The target was a DUF4174 domain-containing protein from Flavobacteriaceae.

Target sequence: MRQRLLLIIVFLLMNSMLQAQDLKDFRWKNRILLIMEPEGDLTKGKDQIELFSVYEQEMTERDLIIFVYDGKTMRDKTMKKLSSNVQNIPYKNFQGLILIGKDGGVKFKEGFTIDPMLIFEIIDSMPMRQSEIKNTP

Starting minibinder: QMEQILREMEQLPSPEAQKALIRAYIADYERKAARGELTAEDRAMYAAFQAILADDFDWEPFAEQLPDLSPEMRQEFIRFAARLLAAIQQQ

This is the structural model for those sequences.
Amino acid sequence: MRQRLLLIIVFLLMNSMLQAQDLKDFRWKNRILLIMEPEGDLTKGKDQIELFSVYEQEMTERDLIIFVYDGKTMRDKTMKKLSSNVQNIPYKNFQGLILIGKDGGVKFKEGFTIDPMLIFEIIDSMPMRQSEIKNTP
Amino acid sequence: QMEQILREMEQLPSPEAQKALIRAYIADYERKAARGELTAEDRAMYAAFQAILADDFDWEPFAEQLPDLSPEMRQEFIRFAARLLAAIQQQ
């Protein structure tokens, strides 16, 4: 009994040492689109990702990356686990999309399912994006 | 109609003229409100115009103020606001 508990504790500790990807790591580098489906099976999240799949150029031009949060685990758009101990998740119980700007601020929040072109139009309406467009050589 | 308003905004010579047009629309909606005649779509248009005139436009409070509309209609009003912002900022 004690030996099984120690193995469980070591396993849990080793998983917690897989360092959490903090959204702050993307500050001033990327805009983040958080696809939030807490307590869900990610069905709506996967549908939303699929809609974005034909807009890779538009996402790259805006430095926009997708992360998926199911209430416990952060994943990339291919569903690869990034962290199980994510800090600073805004609106943890929200179901839908959250757009986080390069300054780390929440810019937009709306439920499923959103036309990807709307997200690009919202980004393009922002002063930082307007400045980026003007300053592109 | 949203498209017509966007075309009018693009033809105006200054941000001040664009804001004056928006204030005129707001006054019309306020008169409709005083008569109890606002539809849900009228309330969404009114919210968009008020939010655009704010010095510190914020998408989250704007989206939360939209009336109970279908997801498709919500996206149409959100797109309208984004295009109004773009028109004003390009002046």
């Amino acid at each position: 009994m004690r030996q099984r508990l120690l193995l469980i504790i070591v396993f849990l500790l080793m998983n917690s040492m897989l360092q959490a990807q903090d959204l702050k790591d993307f500050r001033w580098k990327n805009r983040i689109l958080l696809i939030m489906e807490p307590e869900g099976d990610l069905t709506k999240g996967k549908d939303q990702i699929e809609l974005f799949s034909v807009y890779e150029q538009e996402m790259t031009e805006r430095d926009l990356i997708i992360f998926v949060y199911d209430g416990k685990t952060m994943r990339d758009k291919t569903m690869k686990k990034l962290s199980s101990n994510v800090q600073n998740i805004p609106y943890k119980n929200f179901q839908g999309l959250i757009l986080i700007g390069k300054d780390g601020g929440v810019k937009f929040k709306e439920g499923f399912t959103i036309d990807p072109m709307l997200i690009f139009e919202i980004i393009d309406s922002m002063p930082m994006r307007q400045s980026e467009i003007k300053n592109t050589p | 109609q949203m498209e017509q308003i966007l075309r009018e905004m693009e033809q105006l010579p200054s941000p001040e003229a664009q804001k004056a047009l928006i204030r005129a629309y707001i006054a019309d909606y306020e008169r409709k409100a005083a008569r109890g005649e606002l539809t849900a779509e009228d309330r969404a248009m009114y919210a968009a115009f008020q939010a655009i005139l704010a010095d510190d436009f914020d998408w989250e409070p704007f989206a939360e103020q939209l009336p109970d509309l279908s997801p498709e209609m919500r996206q149409e009003f959100i797109r309208f606001a984004a295009r109004l912002l773009a028109a004003i900022q390009q002046q």

All structures and binding effects described here, however plausible, were computed rather than measured.

The first mutant carried Glu60Tyr on binder helix 4 and Ile78Leu on helix 5. Glu60 had hydrogen-bonded to target Tyr91 and lain against Lys109, while Ile78 had touched target Phe108, Leu118 and Ile122. The calculation favored the pair, which became the reference, the design on which further swaps were made and judged. Tyr60 kept the old contacts, reached Val106 and made a backbone hydrogen bond with Lys107; Leu78 traded Ile122 for Glu110. Binder Trp59 also left target Phe108 for Ser125 and Met126. Fuller coverage of the target's strand may have helped, though neither swap could be credited alone.

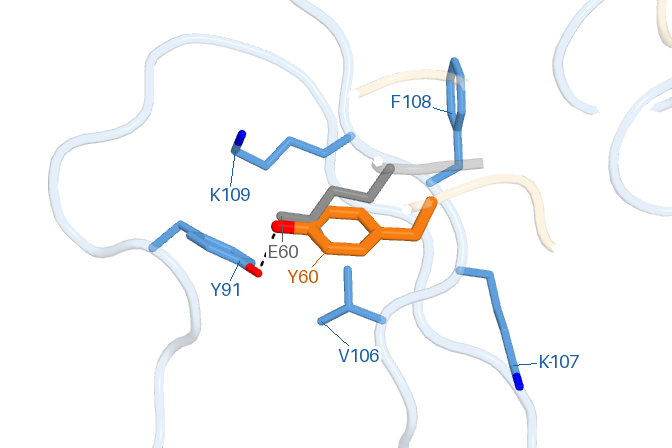
Glu60Tyr, with the old side chain gray, the new one orange, and target Tyr91 and Val106 to Lys109 blue. Dashes in these pictures mark polar contacts in a single prediction; the text follows the consensus of the predictions, so the two can differ.

Next came Asp58Trp and Gln75Met. Asp58, in a binder loop, had only grazed target Lys107, whereas Gln75 on helix 5 had hydrogen-bonded to the backbone of target Thr113 and Asp115 and touched Ile114 and Leu118. The predicted loss was large. No reliable binding mode emerged, perhaps because methionine could not replace the amide's hydrogen bonds.

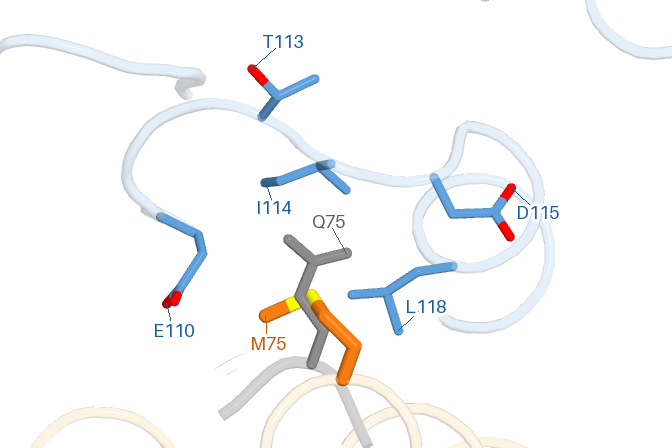
Gln75Met beside target Thr113, Ile114, Asp115 and Leu118.

Gln65Glu was paired with Leu78Val. Gln65 on helix 4 had no lasting partner, while Leu78 had rested on target Phe108, Glu110 and Leu118. This mutant scored far below the reference and could not be placed with confidence. Valine may have been too short for the patch, although the added charge could also have mattered.

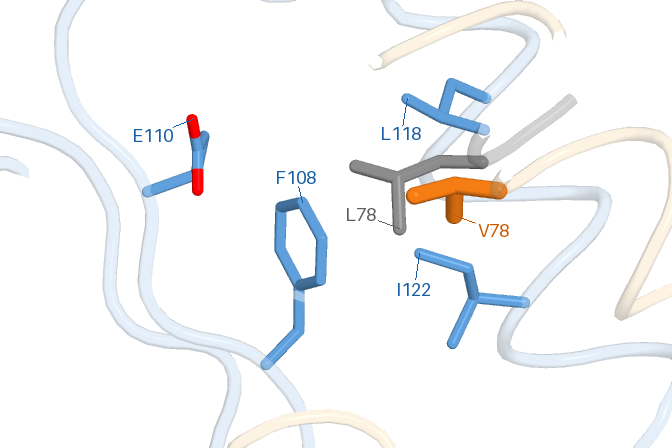
Leu78Val with target Phe108, Glu110, Leu118 and Ile122.

Tyr60Leu and Gln89Asn changed the ring that had bonded to target Tyr91 and, near the end of helix 5, an amide that had bonded to the backbone of target Ser125 and touched Gln130. The modelled interface improved, and both swaps entered the reference. Leu60 gave up Tyr91 but lay along target Val106 to Lys109, Asn89 kept the glutamine's contacts, and binder Trp59 regained Phe108. Nonpolar packing at position 60 seemed to matter more than the hydrogen bond.

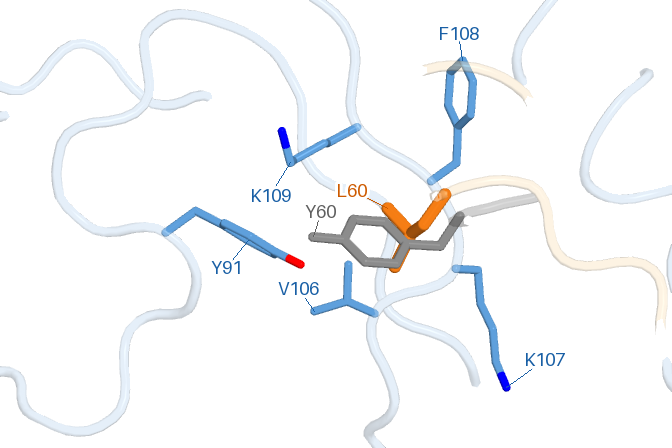
Tyr60Leu with target Tyr91 and Val106 to Lys109.

Leu60Asp and Gln75Arg put charges in place of that strand-facing leucine and the glutamine that had held the target's Thr113 to Asp115 loop. The calculation strongly disfavored them and found no dependable pose. Aspartate probably offered too little nonpolar surface, and arginine may have been too long for the backbone bonds.

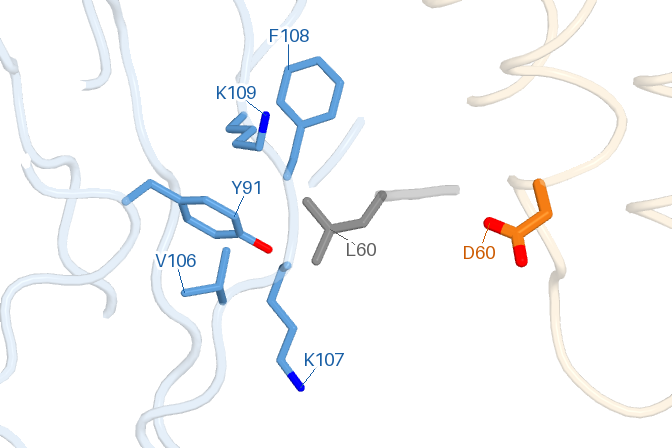
Leu60Asp overlaid on the reference pose, near target Tyr91 and Val106 to Lys109.

Ala82Lys and Leu85Pro both fell on helix 5, where Ala82 had sat against target Glu121 and Ile122, and Leu85 against Ser125. A large predicted loss followed, with the binder's position left uncertain. Lysine could have crowded a close approach, and proline, lacking a backbone NH, could have disrupted the helix.

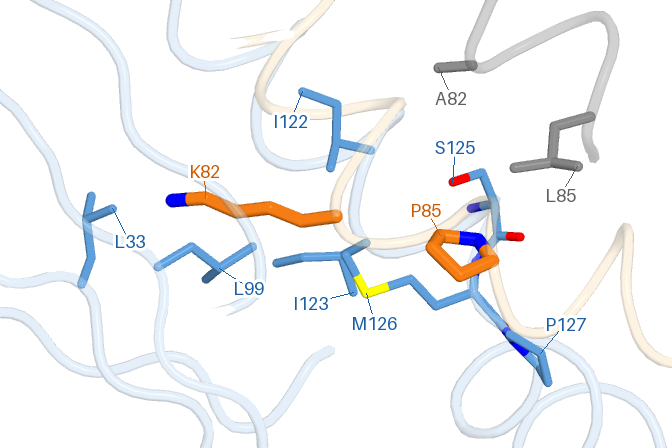
Ala82Lys and Leu85Pro overlaid on the reference pose, near target Ile122, Ser125 and Met126.

Leu60Gly and Leu78Gln replaced the leucines that had shared target Phe108 and had covered Val106 and Leu118, respectively. The mutant fell far below the reference, without a convincing complex. Removing one side chain and making the other polar presumably stripped away much of the hydrophobic contact, and glycine may also have loosened helix 4.

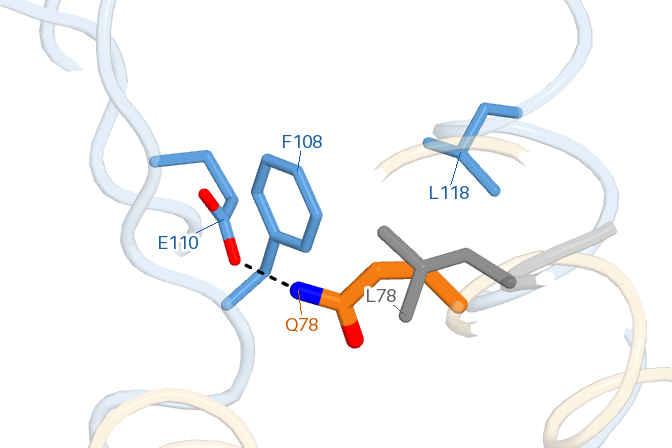
Leu78Gln facing target Phe108, Glu110 and Leu118.

Leu78Ala and Ala86Gly trimmed the leucine spanning target Phe108, Glu110 and Leu118, and a helix 5 alanine with no persistent contact. The modelled interface deteriorated sharply. Ala78 reached only Leu118, and binder Glu64 lost its salt bridge to target Lys109. An underfilled patch was a likely cause, possibly compounded by a more flexible helix.

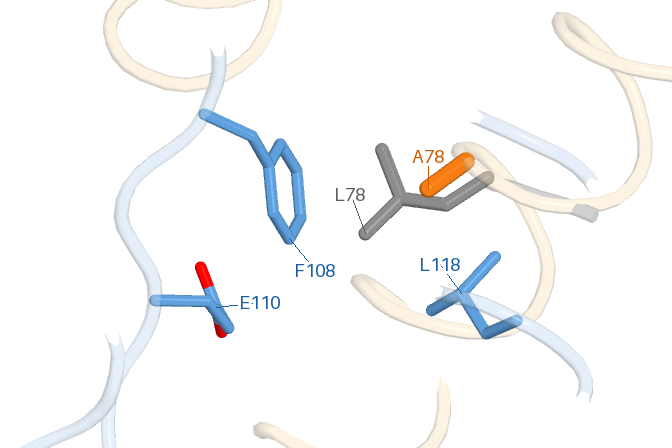
Leu78Ala with target Phe108, Glu110 and Leu118.

Glu64Ile replaced the helix 4 partner of target Lys109, and Ala86Gln lengthened that unengaged alanine. The result was about level with the reference, so neither swap was kept. Ile64 found no steady partner, while Gln86 hydrogen-bonded to the backbone of target Glu121 and touched Asp124 and Ser125. A loss and a gain may have cancelled, or both may have been minor.

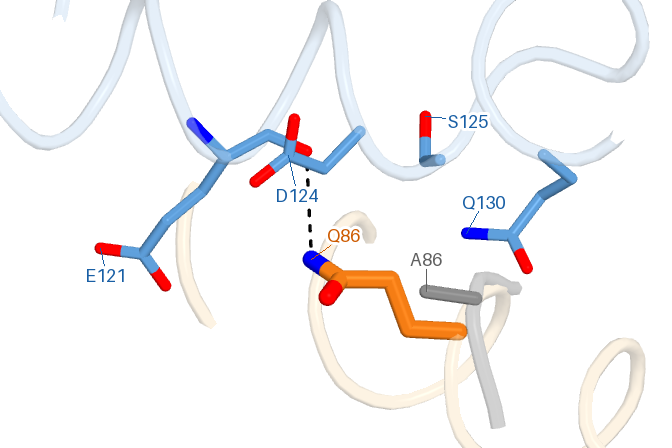
Ala86Gln beside target Glu121, Asp124, Ser125 and Gln130.

Gln75Glu and Asn89Gln altered the amides that had bonded to the target backbone, the former at Thr113 and Asp115, the latter at Ser125. They were heavily disfavored by the calculation. The binder shifted, neither new residue held a contact, and its Glu64 bridge to target Lys109 disappeared. Glutamate lacked the amide's hydrogen-bond donor and might have been repelled by Asp115, though the longer residue at 89 could have contributed.

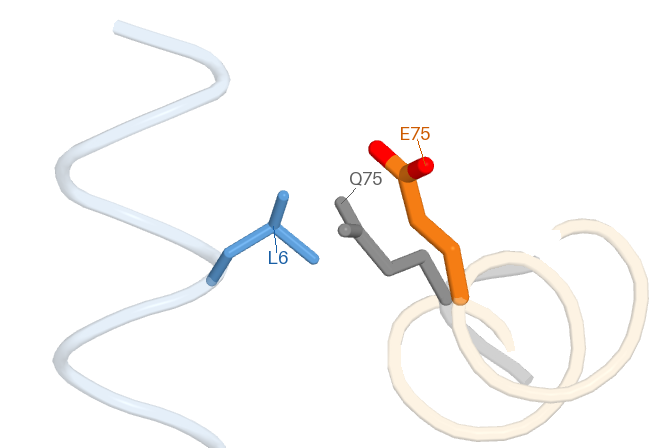
Gln75Glu near target Leu6, with the old binder superimposed on the new pose.

Ala82Trp and Asn89Glu followed, at the alanine against target Glu121 and Ile122 and the asparagine against Ser125 and Gln130. The predicted loss was severe, and no trustworthy arrangement was found. There was probably no room for an indole at 82, and glutamate could not donate a hydrogen bond as asparagine could.

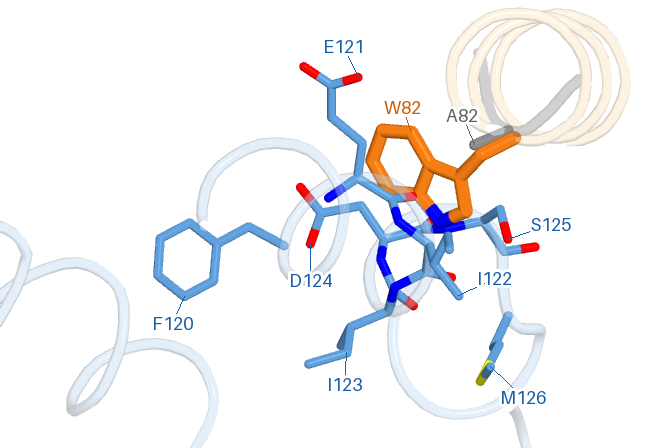
Ala82Trp overlaid on the reference pose, with target Phe120 to Met126.

Leu60Asp returned with Glu64Met, changing helix 4 residues that had both met target Lys109, one by packing and one by charge. This mutant scored far below the reference and had no well-defined pose. Since Glu64 had earlier been replaced without net cost, suspicion fell mainly on putting a short carboxylate against target Val106 and Phe108.

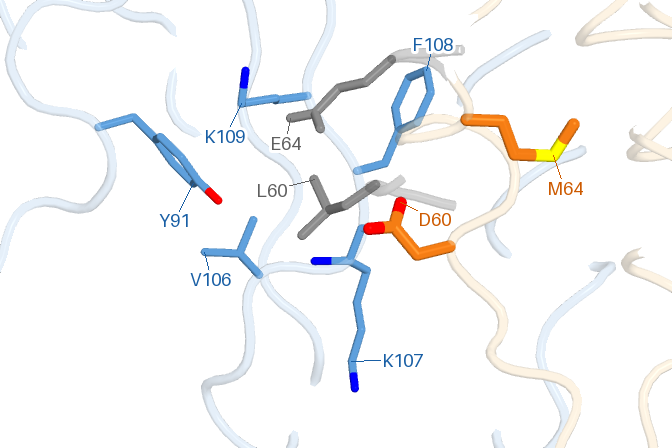
Leu60Asp and Glu64Met overlaid on the reference pose, near target Tyr91 and Val106 to Lys109.

Trp59Phe was combined with Arg74Met. Trp59 on helix 4 had touched target Phe108 and Ile122 and hydrogen-bonded to Ser125; Arg74 on helix 5 had formed a salt bridge with target Glu110. The calculation strongly disfavored the pair and could not settle the binder on the target. Each swap removed a polar group used at the interface, so either might have been responsible.

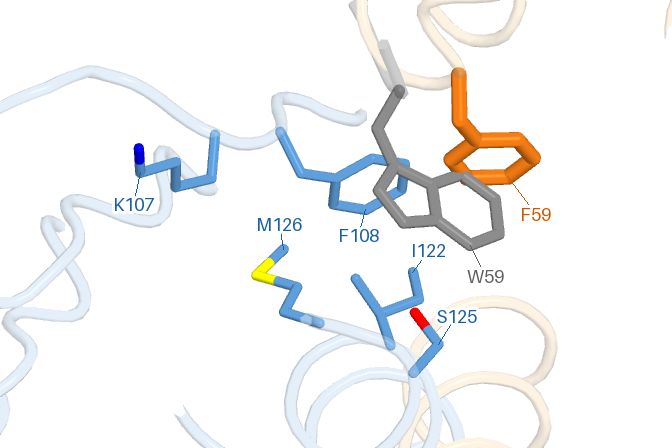
Trp59Phe overlaid on the reference pose, near target Phe108, Ile122 and Ser125.

Arg74Tyr and Ala82Gln again changed the partner of target Glu110, along with the alanine facing Glu121 and Ile122. The outcome was a large predicted loss, with no credible pose to inspect. Tyrosine could not supply the positive charge, and glutamine, like lysine and tryptophan, may have been too big for position 82.

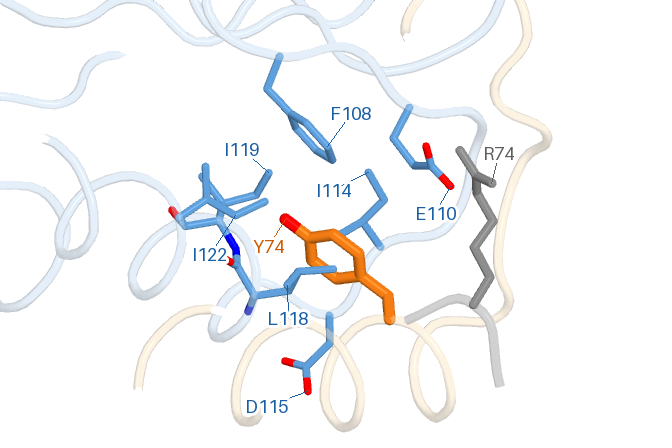
Arg74Tyr overlaid on the reference pose, near target Phe108, Glu110, Ile114 and Leu118.

Trp59Phe was then tried with Ala86Gln, changing the ring against target Phe108, Ile122 and Ser125 and the alanine that had no partner. This brought a predicted gain and became the reference. Phe59 touched only Ile122, Gln86 again bonded to the Glu121 backbone and lay against Asp124 and Ser125, and binder Glu64 lost its bridge to Lys109. The added hold on the target helix may have outweighed the losses, though the contacts did not fully explain the gain. In hindsight, Arg74Met looked the likelier culprit in the earlier Trp59Phe mutant.

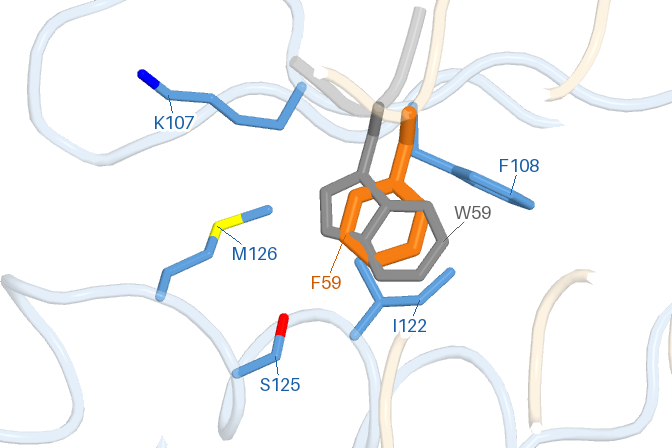
Trp59Phe with target Lys107, Phe108, Ile122, Ser125 and Met126.

Leu60Asp and Leu78Arg replaced both leucines around target Phe108 with charged residues. The mutant scored far below the new reference, and its placement was unreliable. Burying charges against a largely nonpolar surface was probably too costly, even with target Lys109 and Glu110 nearby as possible partners.

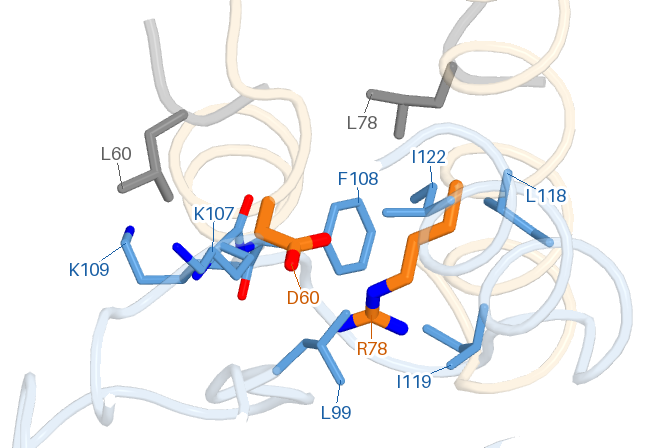
Leu60Asp and Leu78Arg overlaid on the reference pose, near target Phe108, Lys109, Leu118 and Ile122.

Gln75Leu and Leu78Ile exchanged the glutamine bonded to target Thr113 and Asp115 and the leucine on Phe108, Glu110 and Leu118. The modelled interface deteriorated. Leu75 touched Glu110, Ile114 and Leu118 but made no backbone bonds, Ile78 traded Leu118 for Ile122, and binder Arg79 came against Leu118. Nonpolar contact apparently did not make up for the lost hydrogen bonds, though the isoleucine may have shared the blame.

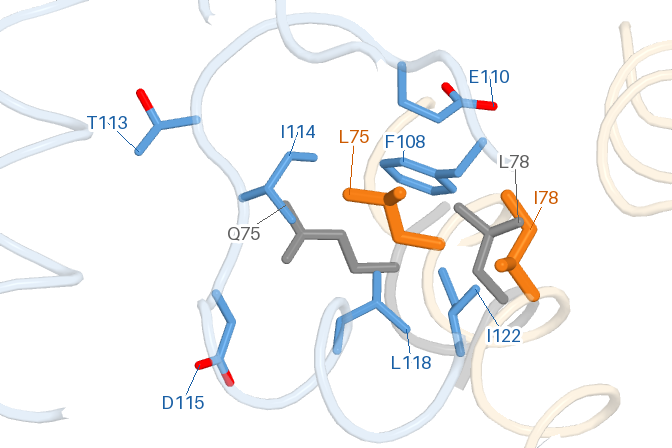
Gln75Leu and Leu78Ile with target Phe108, Glu110, Thr113 to Asp115, Leu118 and Ile122.

Ala63Lys came with Arg83Lys. Ala63 on helix 4 had just brushed target Glu110, and Arg83 on helix 5 had formed a salt bridge with target Glu121. The predicted loss was large. Yet Lys83 kept that bridge, and Lys63 gained one with Glu110 as well as a hydrogen bond to the Lys109 backbone. Binder Leu78 lost Glu110, while Arg79 gained Leu118. These contacts did not account for so steep a drop.

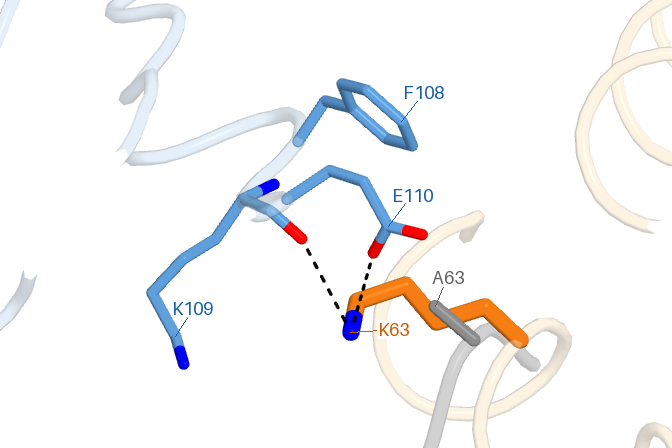
Ala63Lys beside target Phe108, Lys109 and Glu110.

Ala63Asp and Gln86Leu changed the same alanine near target Glu110 and the glutamine bonded to the backbone of target Glu121. The calculation disfavored the mutant. Asp63 sat close to the like-charged Glu110, which binder Arg74 now also leaned against, and Leu86 kept Asp124 and Ser125 but lost the hydrogen bond. Repulsion, the missing bond or both could have explained the result.

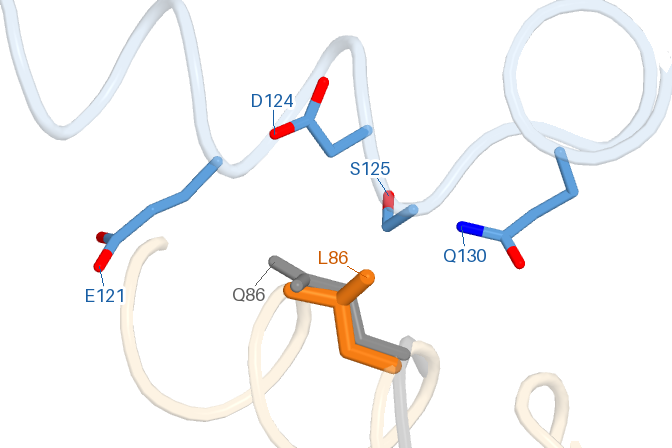
Gln86Leu with target Glu121, Asp124, Ser125 and Gln130.

The best design was therefore the reference carrying Trp59Phe, Glu60Leu, Ile78Leu, Ala86Gln and Gln89Asn relative to the start. It scored far above the starting binder, and its interface was predicted with confidence.

Final sequence: QMEQILREMEQLPSPEAQKALIRAYIADYERKAARGELTAEDRAMYAAFQAILADDFDFLPFAEQLPDLSPEMRQEFLRFAARLLQAINQQ

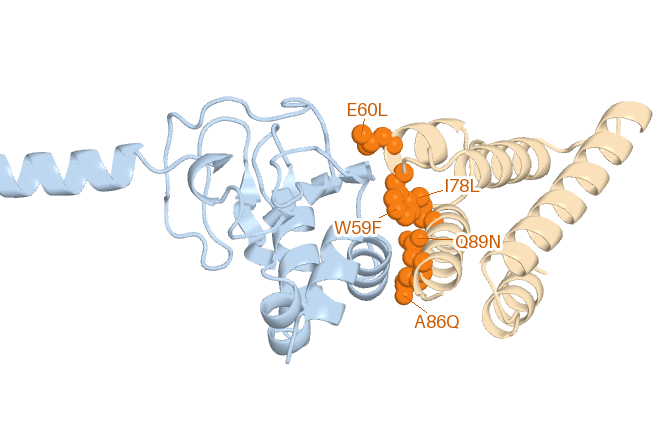
The final complex, with the target pale blue, the binder pale orange, and side chains that differ from the start as orange spheres.

Overall, the predictions favored a nonpolar center on binder helices 4 and 5: Leu60 over target Val106, Phe108 and Lys109, Leu78 over Phe108, Glu110 and Leu118, and an aromatic residue at 59 and a small Ala82 against Ile122, with Leu85 beside them on Ser125. Around it they favored amides that reached the target backbone, with Gln75 at Thr113 and Asp115, Gln86 at Glu121, and Asn89 at Ser125. The best design also kept arginines opposite the target's acids, Arg74 at Glu110, Arg79 at Asp115 and Glu121, and Arg83 at Glu121, whereas the salt bridge from binder Glu64 appeared dispensable.

The calculation disfavored binders with aspartate or glycine at 60, a smaller or polar residue at 78, a larger one at 82, a charge at 63, any tested replacement of Arg74 or Gln75, or proline or glycine late in helix 5. Because the swaps always came in pairs, each of these preferences remained an inference about a single position.